The target is phytoene synthase from Photobacterium, an enzyme of carotenoid biosynthesis; the sequence here may be a single domain of it. The site is a largely helical, hydrophobic surface with some polar residues and adjoining loops.

Target sequence: MTEFSQSTIVSQLSVAFLQGGHKVTAKHGKTFYFASLFMGKRHAERSYCLYQFCRYLDDLADNQGNSSSKLNQFRQRLIENKTERDTVFLTESFELPINPILDLIDGFLFDQNEPAIDSKRELLTYCYRVAGTVGIMMCHALEVDDRSAFKYAIDLGIAMQLTNIARDVFEDAQLGRRYVPSNWLHGMTPLEIEQAPSHHCDIFYARKKLLSLAEQYYSSGMSGLSYLPKQSRLSIYIAAKCYQAIGFQIEREPDFTVRATVSMAKKCSLTAKCMLHFILSNGTRRWHRPHDKGLHTNIVNVLGL

Starting design, a 74-residue minibinder: DEPKAVVIVMGKVLEFAKRKNGGKLSDDAKLLLDMALDVAKRHGLIDDEEVREHHNAGSRYRAFIRLFRRLLRE

Structure prediction before any mutation:
């Protein structure tokens, strides 16, 4: 690290981190990347840095055994305030709170320990840890000052993660993972899911339950869009709608082994509809609704707001 | 390319919205116009100085539509 001012150091690290984050986002976060094309440069760059940070933490988890995980070592350094310069950059420049980062790390550690979710409560706790926390961090990346926004951002993150879980039931089973609550699948193991007929009724129904639950969180999350600065508001709306469309595609596909995607043509069609709805409905002011506290009942014990 | 496609979609929506509002931009359409100009600037499709000289939504709209129409011809 050179002797530059804190601002100069942040700028140099942001450029290097952004170059990696742009590539990673374009490759692994295609729906968000598409939506980010409608975002202003500053917020797009900040969101790519956040995305790369989340991928870095996930990569630390993937390369380890449980007892000597690099991710556990990173977690401890974060608690002791002894982390690397790139982490200090994110916590100071983006003002990222530590607790959401610790919660995200705990979610990734859960992923490495034969994840098997037994209940709706455990499902939503997991979704908060790996995606609701990212919603909070995204608020900081997008320079949202009003903390009242965080509960809506949590919900949008949870909705997207529920959609991912519904999409990836077969892929997760191939890795020995089950995020669908066992009491929704009559206790099916990952091996039993992997070997199930492709049109298995209980799996199809469980995916629909996940998506029905996700719709409640999408509705809440999108009702808080007015908290976002205008440079990113339309982009996040497009991202939410494109992600939601994955869920609609899943519902039309009875073969759970087929991974749902949304075509570029469909993304463009949704984008045009989002823009028209945004203009004609005065969407930033008319969409706001008081937050439904019932959506957080199952995560109140892990929520650190 | 994707940045040009994005600006084209935004241009089509803005033209439609203006036509539907009696040839005027509503307050929400003006917000979308400002977002569209920011997006065009981010992708290097319009010059900062060209946009900054325009103080009202009408002149900013005309600047953006000139870009949009140029991109359609390409």
């Amino acid at each position: 690290m050179t002797e530059f001012s804190q601002s100069t150091i942040v700028s140099q690290l942001s450029v290097a981190f952004l170059q990696g984050g742009h590539k990673v986002t374009a490759k692994h976060g295609k729906t968000f990347y598409f939506a980010s094309l409608f975002m202003g440069k500053r917020h797009a760059e900040r969101s790519y840095c956040l995305y790369q940070f989340c991928r870095y933490l996930d990569d630390l988890a993937d390369n380890q055994g449980n007892s000597s995980s690099k991710l556990n070592q990173f977690r401890q350094r974060l608690i002791e305030n002894k982390t690397e310069r790139d982490t200090v950059f994110l916590t100071e420049s983006f003002e990222l709170p530590i607790n959401p980062i610790l919660d995200l790390i705990d979610g990734f550690l859960f992923d490495q320990n034969e994840p098997a979710i037994d209940s709706k409560r455990e499902l939503l706790t997991y979704c908060y840890r790996v995606a609701g926390t990212v919603g909070i961090m995204m608020c900081h990346a997008l320079e949202v000052d009003d903390r009242s926004a965080f509960k809506y951002a949590i919900d949008l993150g949870i909705a997207m993660q529920l959609t991912n879980i519904a999409r990836d039931v077969f892929e997760d089973a191939q890795l020995g993972r089950r995020y669908v609550p066992s009491n929704w699948l009559h206790g099916m193991t990952p091996l039993e899911i992997e070997q199930a007929p492709s049109h298995h009724c209980d799996i199809f129904y469980a995916r629909k339950k996940l998506l029905s639950l996700a719709e409640q969180y999408y509705s809440s999350g999108m009702s808080g869009l007015s908290y976002l600065p205008k440079q990113s508001r339309l982009s996040i709306y497009i991202a939410a709608k494109c992600y939601q469309a994955i869920g609609f595609q899943i519902e039309r596909e009875p073969d759970f082994t087929v991974r749902a995607t949304v075509s570029m043509a469909k993304k463009c069609s949704l984008t045009a509809k989002c823009m028209l709805h945004f203009i004609l409905s005065n969407g930033t002011r008319r969409w706001h609704r008081p937050h439904d506290k019932g959506l957080h009942t199952n995560i109140v014990n892990v929520l650190g707001l | 390319d994707e940045p040009k496609a994005v600006v084209i979609v935004m241009g089509k929506v803005l033209e439609f919205a203006k036509r539907k509002n009696g040839g005027k931009l509503s307050d929400d359409a003006k917000l979308l116009l400002d977002m569209a100009l920011d997006v065009a600037k981010r992708h290097g499709l319009i010059d900062d100085e060209e946009v900054r000289e325009h103080h009202n939504a009408g002149s900013r709209y005309r600047a953006f539509i000139r870009l949009f129409r140029r991109l359609l011809r390409e």

The binder faces the site with its first two helices, and every swap is made in the binder. All structures and effects on binding are computed predictions, not measurements.

Problem: Asp28Glu lengthens a helix 2 residue that touches target Ile279 and Asn282, while Phe68Met changes a helix 4 residue with no steady target contact. Does the pair improve predicted binding?

Solution: Yes, predicted binding goes up, and both swaps are kept. Glu28 touches only Ile279, and Met68 stays off the interface. Binder Arg42 gains a hydrogen bond to the backbone of target Leu37, and binder His43 now rests against that leucine. Neither swap can be credited alone.

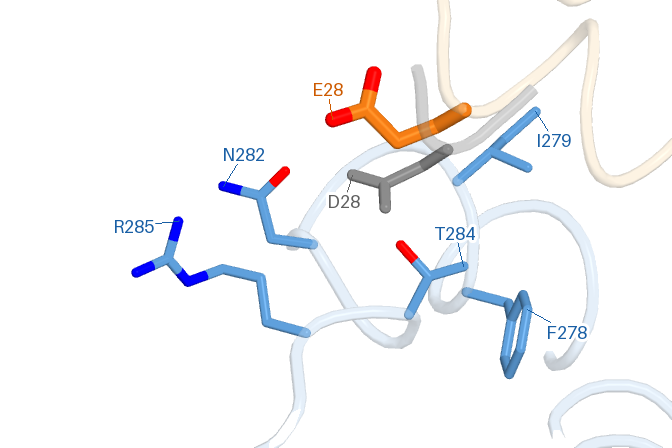
Asp28Glu near target Ile279 and Asn282, with the old side chain gray, the new one orange and target residues blue. Only one of the repeated predictions is pictured each time, with dashes for its possible hydrogen bonds; some don't hold up in repeat predictions, and the text doesn't count them.

Problem: In helix 2, Leu31 grazes target Lys230, and Met35 lies against target Gln231 and Leu234. Is a variant with Leu31Glu and Met35Arg expected to bind better or worse than the best design so far?

Solution: Worse; predicted binding drops, and the pair is set aside. Glu31 forms a salt bridge with Lys230, but Arg35 touches only Gln231. The ion pair may not repay the loss of two hydrophobic side chains.

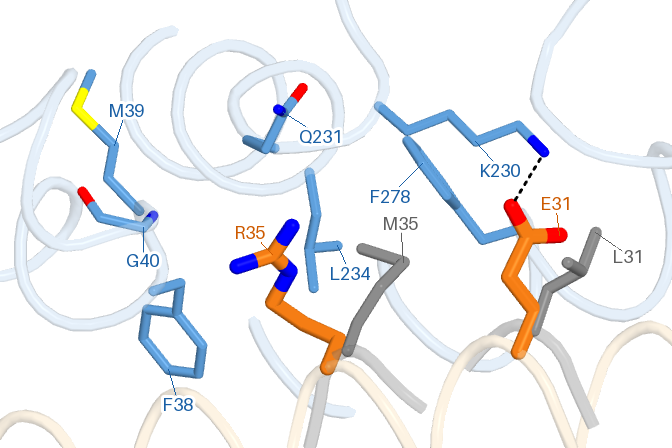
Leu31Glu and Met35Arg beside target Lys230, Gln231 and Leu234.

Problem: Helix 2 residues Glu28 and Val39 touch target Ile279 and Phe38, respectively. Do Glu28Met and Val39Lys push modelled affinity up or down?

Solution: Far down in the model, so neither stays. Met28 spreads over target Lys230, Phe278, Ile279, Asn282 and Gly283. Lys39 leaves Phe38 for target Leu37 and a hydrogen bond to the Ser36 backbone, a bond that binder Arg42 loses. Placing a charge beside hydrophobic residues may outweigh the broader contact at position 28.

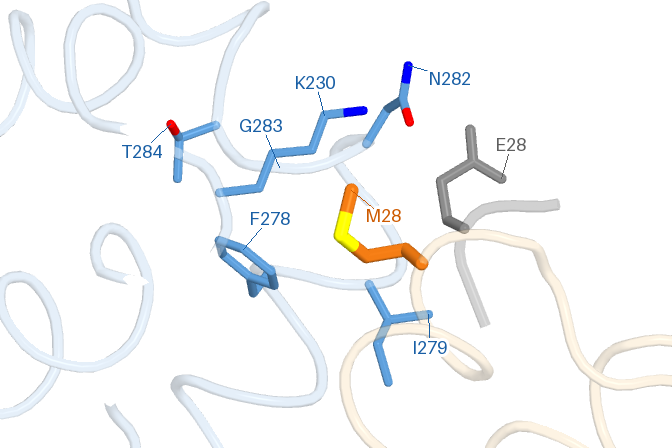
Glu28Met among target Lys230, Phe278, Ile279 and Asn282.

Problem: In helix 1, Val6 sits against target Leu37 and Phe38, and Ala17 just reaches target Ile279. Could Val6Met with Ala17Trp boost predicted binding?

Solution: No, predicted binding stays about level, and the best design so far stands. Met6 adds target Phe34, and Trp17 covers target Ile279 and Leu280. The extra contacts bring no evident net benefit and do not explain the result.

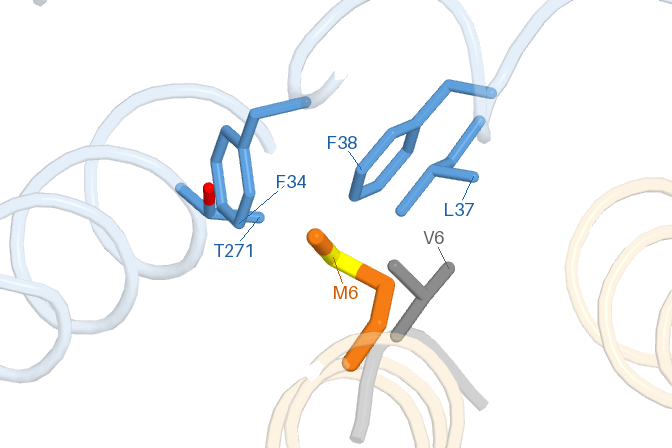
Val6Met beside target Phe34, Leu37 and Phe38.

Problem: Ala17 in helix 1 brushes target Ile279, as Asp38 in helix 2 does target Gln231. Would Ala17Gly with Asp38Pro be worth keeping?

Solution: No, computed binding declines sharply. Gly17 only skims target Ile279 and Leu280, and Pro38 has no steady partner. Binder Val9 loses target Cys268 and Thr271, and binder Val39 loses target Phe38, although new contacts appear around Ile279. Glycine is flexible and proline lacks a backbone hydrogen bond donor, so either could unsettle its helix and shift the binder.

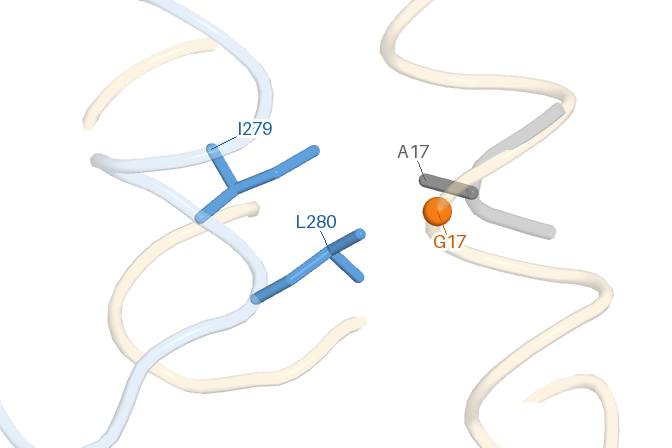
Ala17Gly near target Ile279 and Leu280.

Problem: In helix 1, Glu2 touches target Met264 and Phe16 touches target Leu276. Would Glu2Tyr with Phe16Lys compromise the binder's predicted hold?

Solution: Yes, the predicted hold weakens, and the pair is dropped. Tyr2 adds target Tyr33, Phe34 and Leu37, while Lys16 still reaches Leu276. Lysine is plausibly a poorer partner for leucine than an aromatic ring is, though either swap could be responsible.

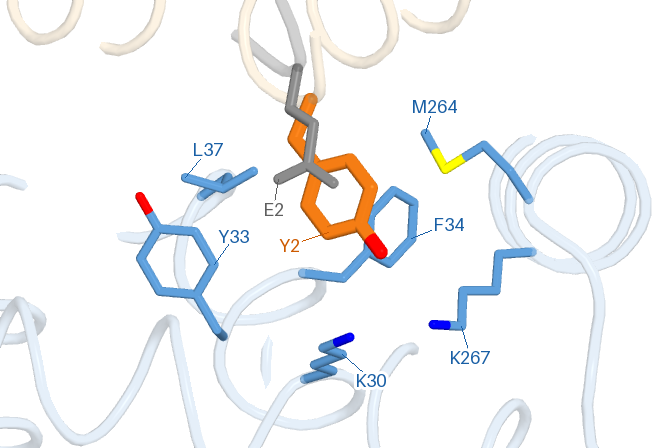
Glu2Tyr beside target Tyr33, Phe34, Leu37 and Met264.

Problem: Val13 in helix 1 nestles among target Ala272, Met275 and Leu276, while Leu31 in helix 2 grazes target Lys230. Do Val13Ser and Leu31Met improve modelled binding?

Solution: No, modelled binding is worse, and neither is kept. Ser13 retains only Met275, whereas Met31 settles against target Lys230 and Phe278. The likelier cost is the small, polar serine in a hydrophobic spot.

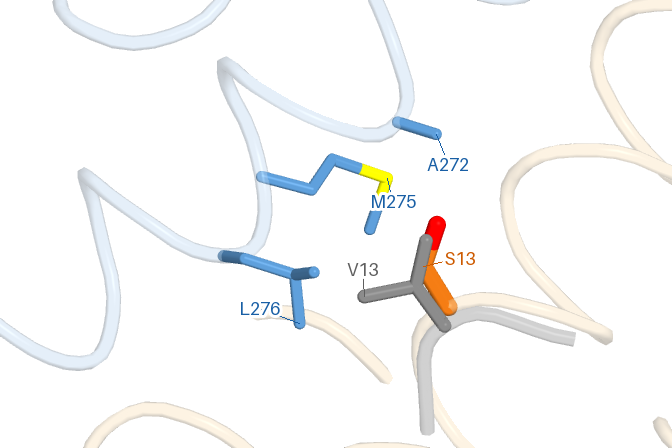
Val13Ser facing target Ala272, Met275 and Leu276.

Problem: Glu2Asp and Val6Ala shorten two helix 1 residues, the first touching target Met264 and the second target Leu37 and Phe38. Is this variant expected to bind better or worse?

Solution: Worse; expected binding falls, so it is discarded. Asp2 trades Met264 for Leu37, and binder Arg42 loses its bond to the Leu37 backbone. Ala6 keeps both partners but probably buries less of their surface.

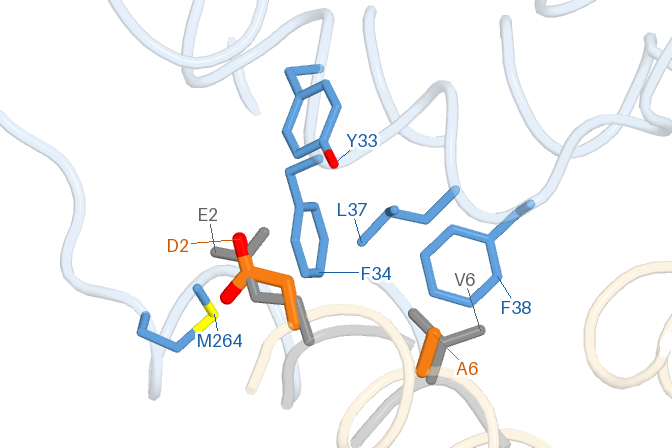
Glu2Asp and Val6Ala near target Leu37, Phe38 and Met264.

Problem: Phe16 in helix 1 leans on target Leu276. Does Phe16Leu move predicted affinity up or down?

Solution: Predicted affinity goes down, so Phe16 stays. Leu16 still touches Leu276, and binder residues 28 and 31 even gain partners, so the contacts offer no clear cause. The broader ring may cover Leu276 better, which would also fit the earlier result with lysine.

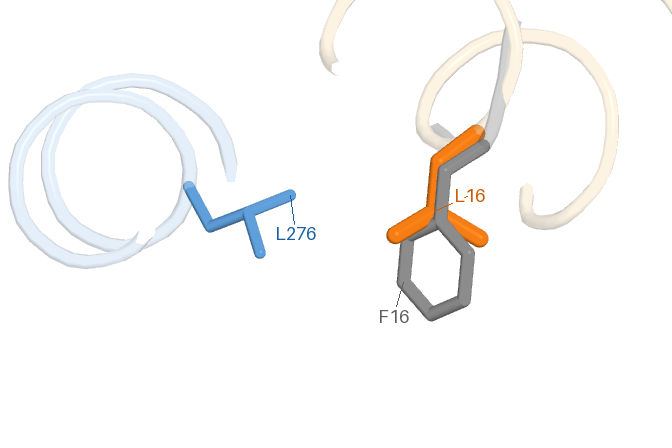
Phe16Leu against target Leu276.

Problem: Met35 in helix 2 touches target Gln231 and Leu234. Could Met35Phe strengthen computed binding?

Solution: No, it reduces computed binding and is left behind. Phe35 keeps Gln231 but loses Leu234, as arginine did, and binder Arg42 loses its bond to the target Leu37 backbone. Flexible, uncharged methionine may fit this space better than either replacement.

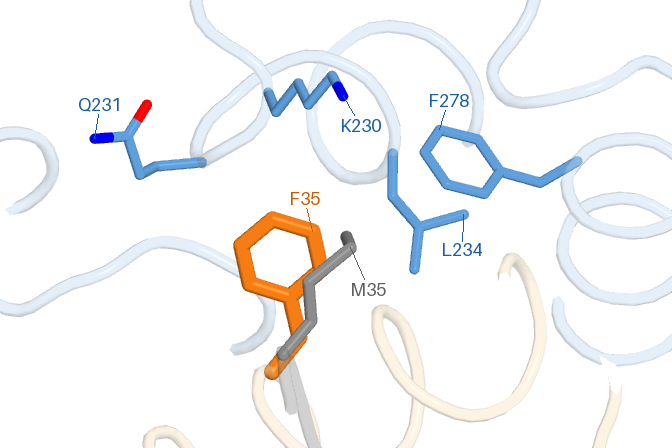
Met35Phe near target Gln231 and Leu234.

Problem: Val13 in helix 1 meets target Ala272, Met275 and Leu276. If Val13Phe were adopted, would it be worth keeping?

Solution: No, predicted binding declines. Phe13 exchanges Ala272 for target Ile279, while binder Val9 loses Ala272 and binder Phe16 loses Leu276. The ring seems to crowd its neighbors away. Together with the serine trial, this suggests a space suited to a compact hydrophobic residue.

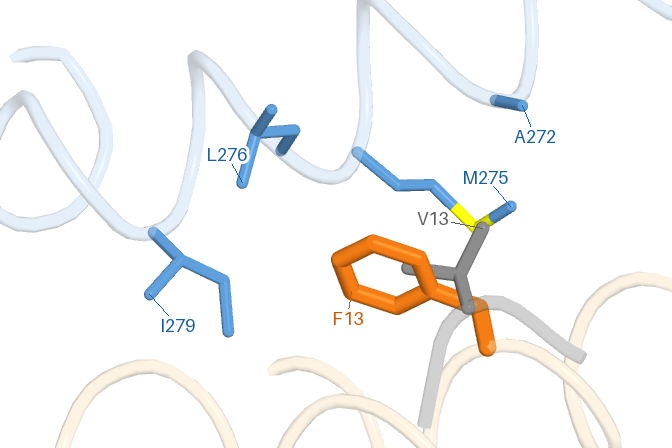
Val13Phe among target Ala272, Met275, Leu276 and Ile279.

Problem: Leu31 in helix 2 makes only glancing contact with target Lys230. Would Leu31Phe loosen the modelled hold?

Solution: No, the modelled hold tightens, and this becomes the best design so far. Phe31 lies against target Lys230, Gln231 and Phe278. Binder Glu28 gains a salt bridge with Lys230 and contact with target Asn282, and binder Leu32 reaches Phe278. The ring probably fills space that leucine left open, helping to seat its neighbors.

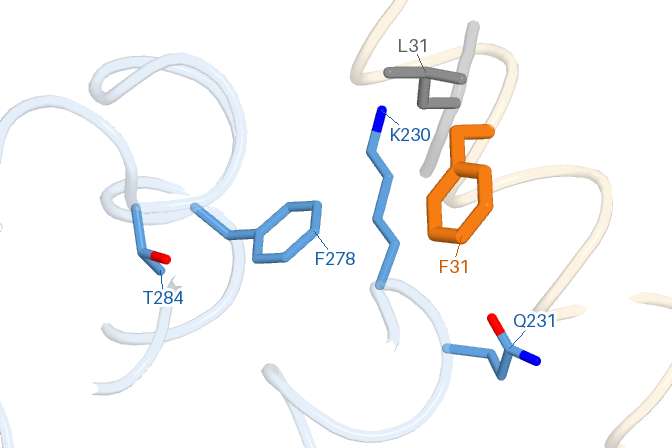
Leu31Phe beside target Lys230, Gln231 and Phe278.

Problem: In helix 2, Phe31 touches target Lys230, Gln231 and Phe278. Binder Arg42 rests on target Lys41 and hydrogen bonds to target Tyr48 and the backbone of Ser36 and Met39. Do Phe31Gln and Arg42Met improve predicted binding?

Solution: No, predicted binding is far worse, and both are rejected. Gln31 hardly reaches Lys230, and the salt bridge from binder Glu28 disappears. Met42 keeps Lys41 but none of the hydrogen bonds. Lost aromatic packing and lost polar anchoring may both contribute.

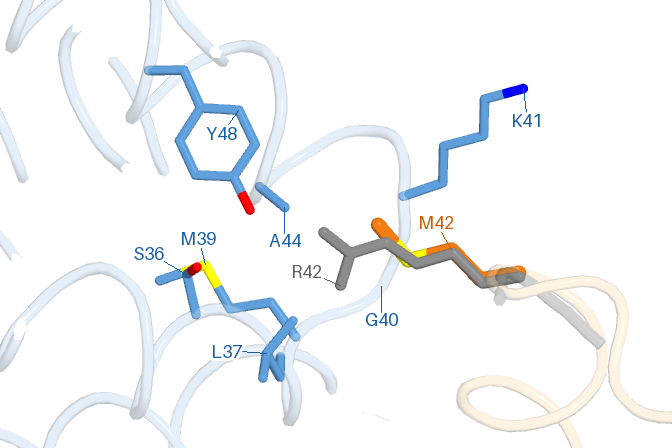
Arg42Met near target Ser36, Met39, Lys41 and Tyr48.

Problem: Arg42Pro replaces the helix 2 arginine that engages target Ser36, Met39, Lys41 and Tyr48. Is the variant expected to bind better or worse than the best design so far?

Solution: Much worse in the prediction, so Arg42 remains. Pro42 makes no lasting target contact, though binder Met35 gains target Phe38. The missing hydrogen bonds probably matter, and proline may also distort the helix.

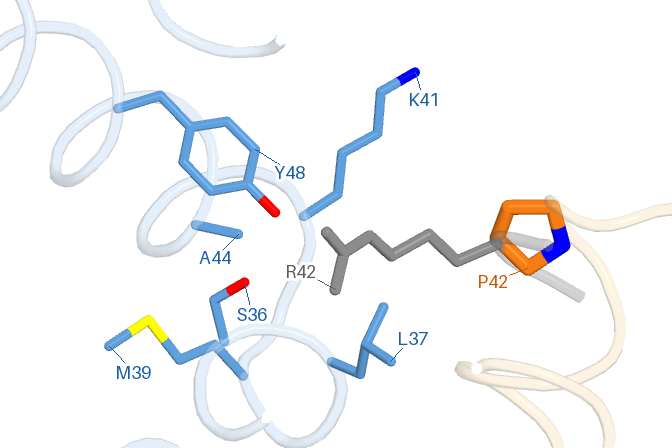
Arg42Pro near target Ser36, Met39, Lys41 and Tyr48.

Problem: Val9 in helix 1 touches target Cys268, Thr271 and Ala272, and Val39 in helix 2 touches target Phe38. Do Val9Thr and Val39Ile send computed affinity up or down?

Solution: Computed affinity goes up, and both are carried forward. Thr9, similar in shape to valine, keeps the same partners. Ile39 adds target Leu37, and binder Met35 gains Phe38. Fuller hydrophobic packing there is a plausible reason, but neither swap is tested alone.

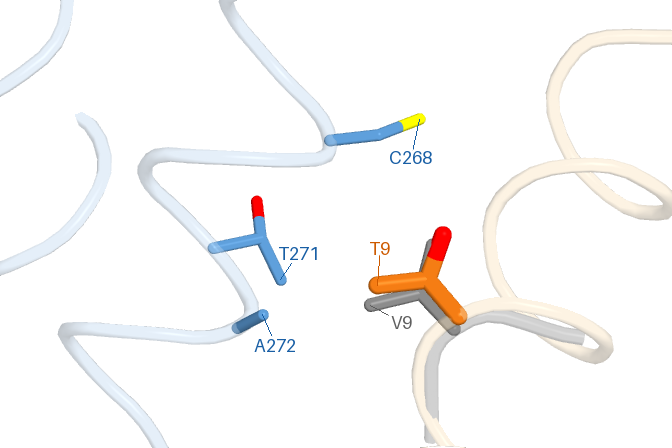
Val9Thr facing target Cys268, Thr271 and Ala272.

Problem: Ala5 in helix 1 lightly touches target Cys268. Could Ala5Pro boost predicted binding?

Solution: No, predicted binding falls steeply, and Ala5 is retained. The variant cannot be placed reliably on the target, so its contacts are unknown. Proline may disturb the start of helix 1.

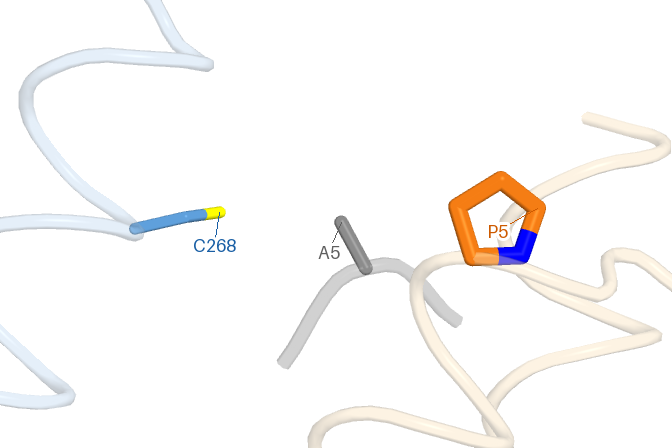
Ala5Pro near target Cys268, with the variant laid onto the earlier design's pose.

The best design overall comes from trial 15 and carries Val9Thr, Asp28Glu, Leu31Phe, Val39Ile and Phe68Met. It is predicted to bind far better than the start, with a confidently modelled interface.

Final sequence: DEPKAVVITMGKVLEFAKRKNGGKLSDEAKFLLDMALDIAKRHGLIDDEEVREHHNAGSRYRAFIRLMRRLLRE

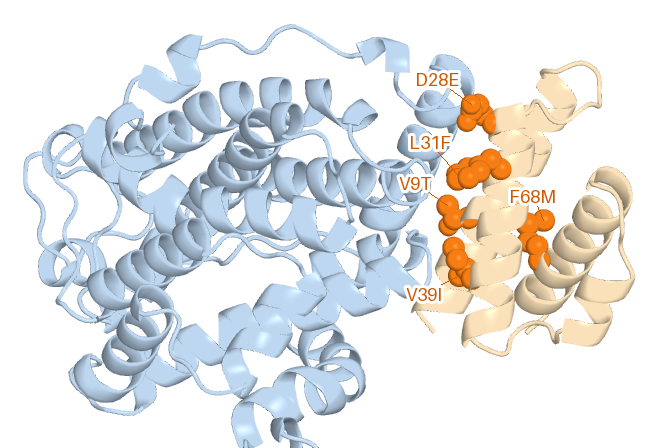
The final complex, with the target pale blue, the binder pale orange and side chains that differ from the start as orange spheres.

The predictions favor a hydrophobic face with carefully sized side chains. On helix 1, Val6 and Met10 cover target Phe38, and a valine-sized residue, here Thr9, meets target Cys268, Thr271 and Ala272. Position 13 favors compact valine against target Met275 and its neighbors, and position 16 an aromatic ring on target Leu276.

On helix 2, they favor phenylalanine at 31 beside target Lys230 and Phe278, the only gain traced to a single swap. Leu32 covers target Met275, Phe278 and Ile279, while flexible Met35 and branched Ile39 meet target Phe38. Charged residues flank this strip: Glu28 pairs with target Lys230, and Arg42 bonds to the backbone of target Met39.

The predictions argue against proline in either helix, aromatic bulk at 13 or 35, and loss of Arg42. With less certainty, since those swaps came in pairs, they also disfavor charges on the hydrophobic face and smaller residues at 6 or 13. Extra contacts alone do not ensure better predicted binding.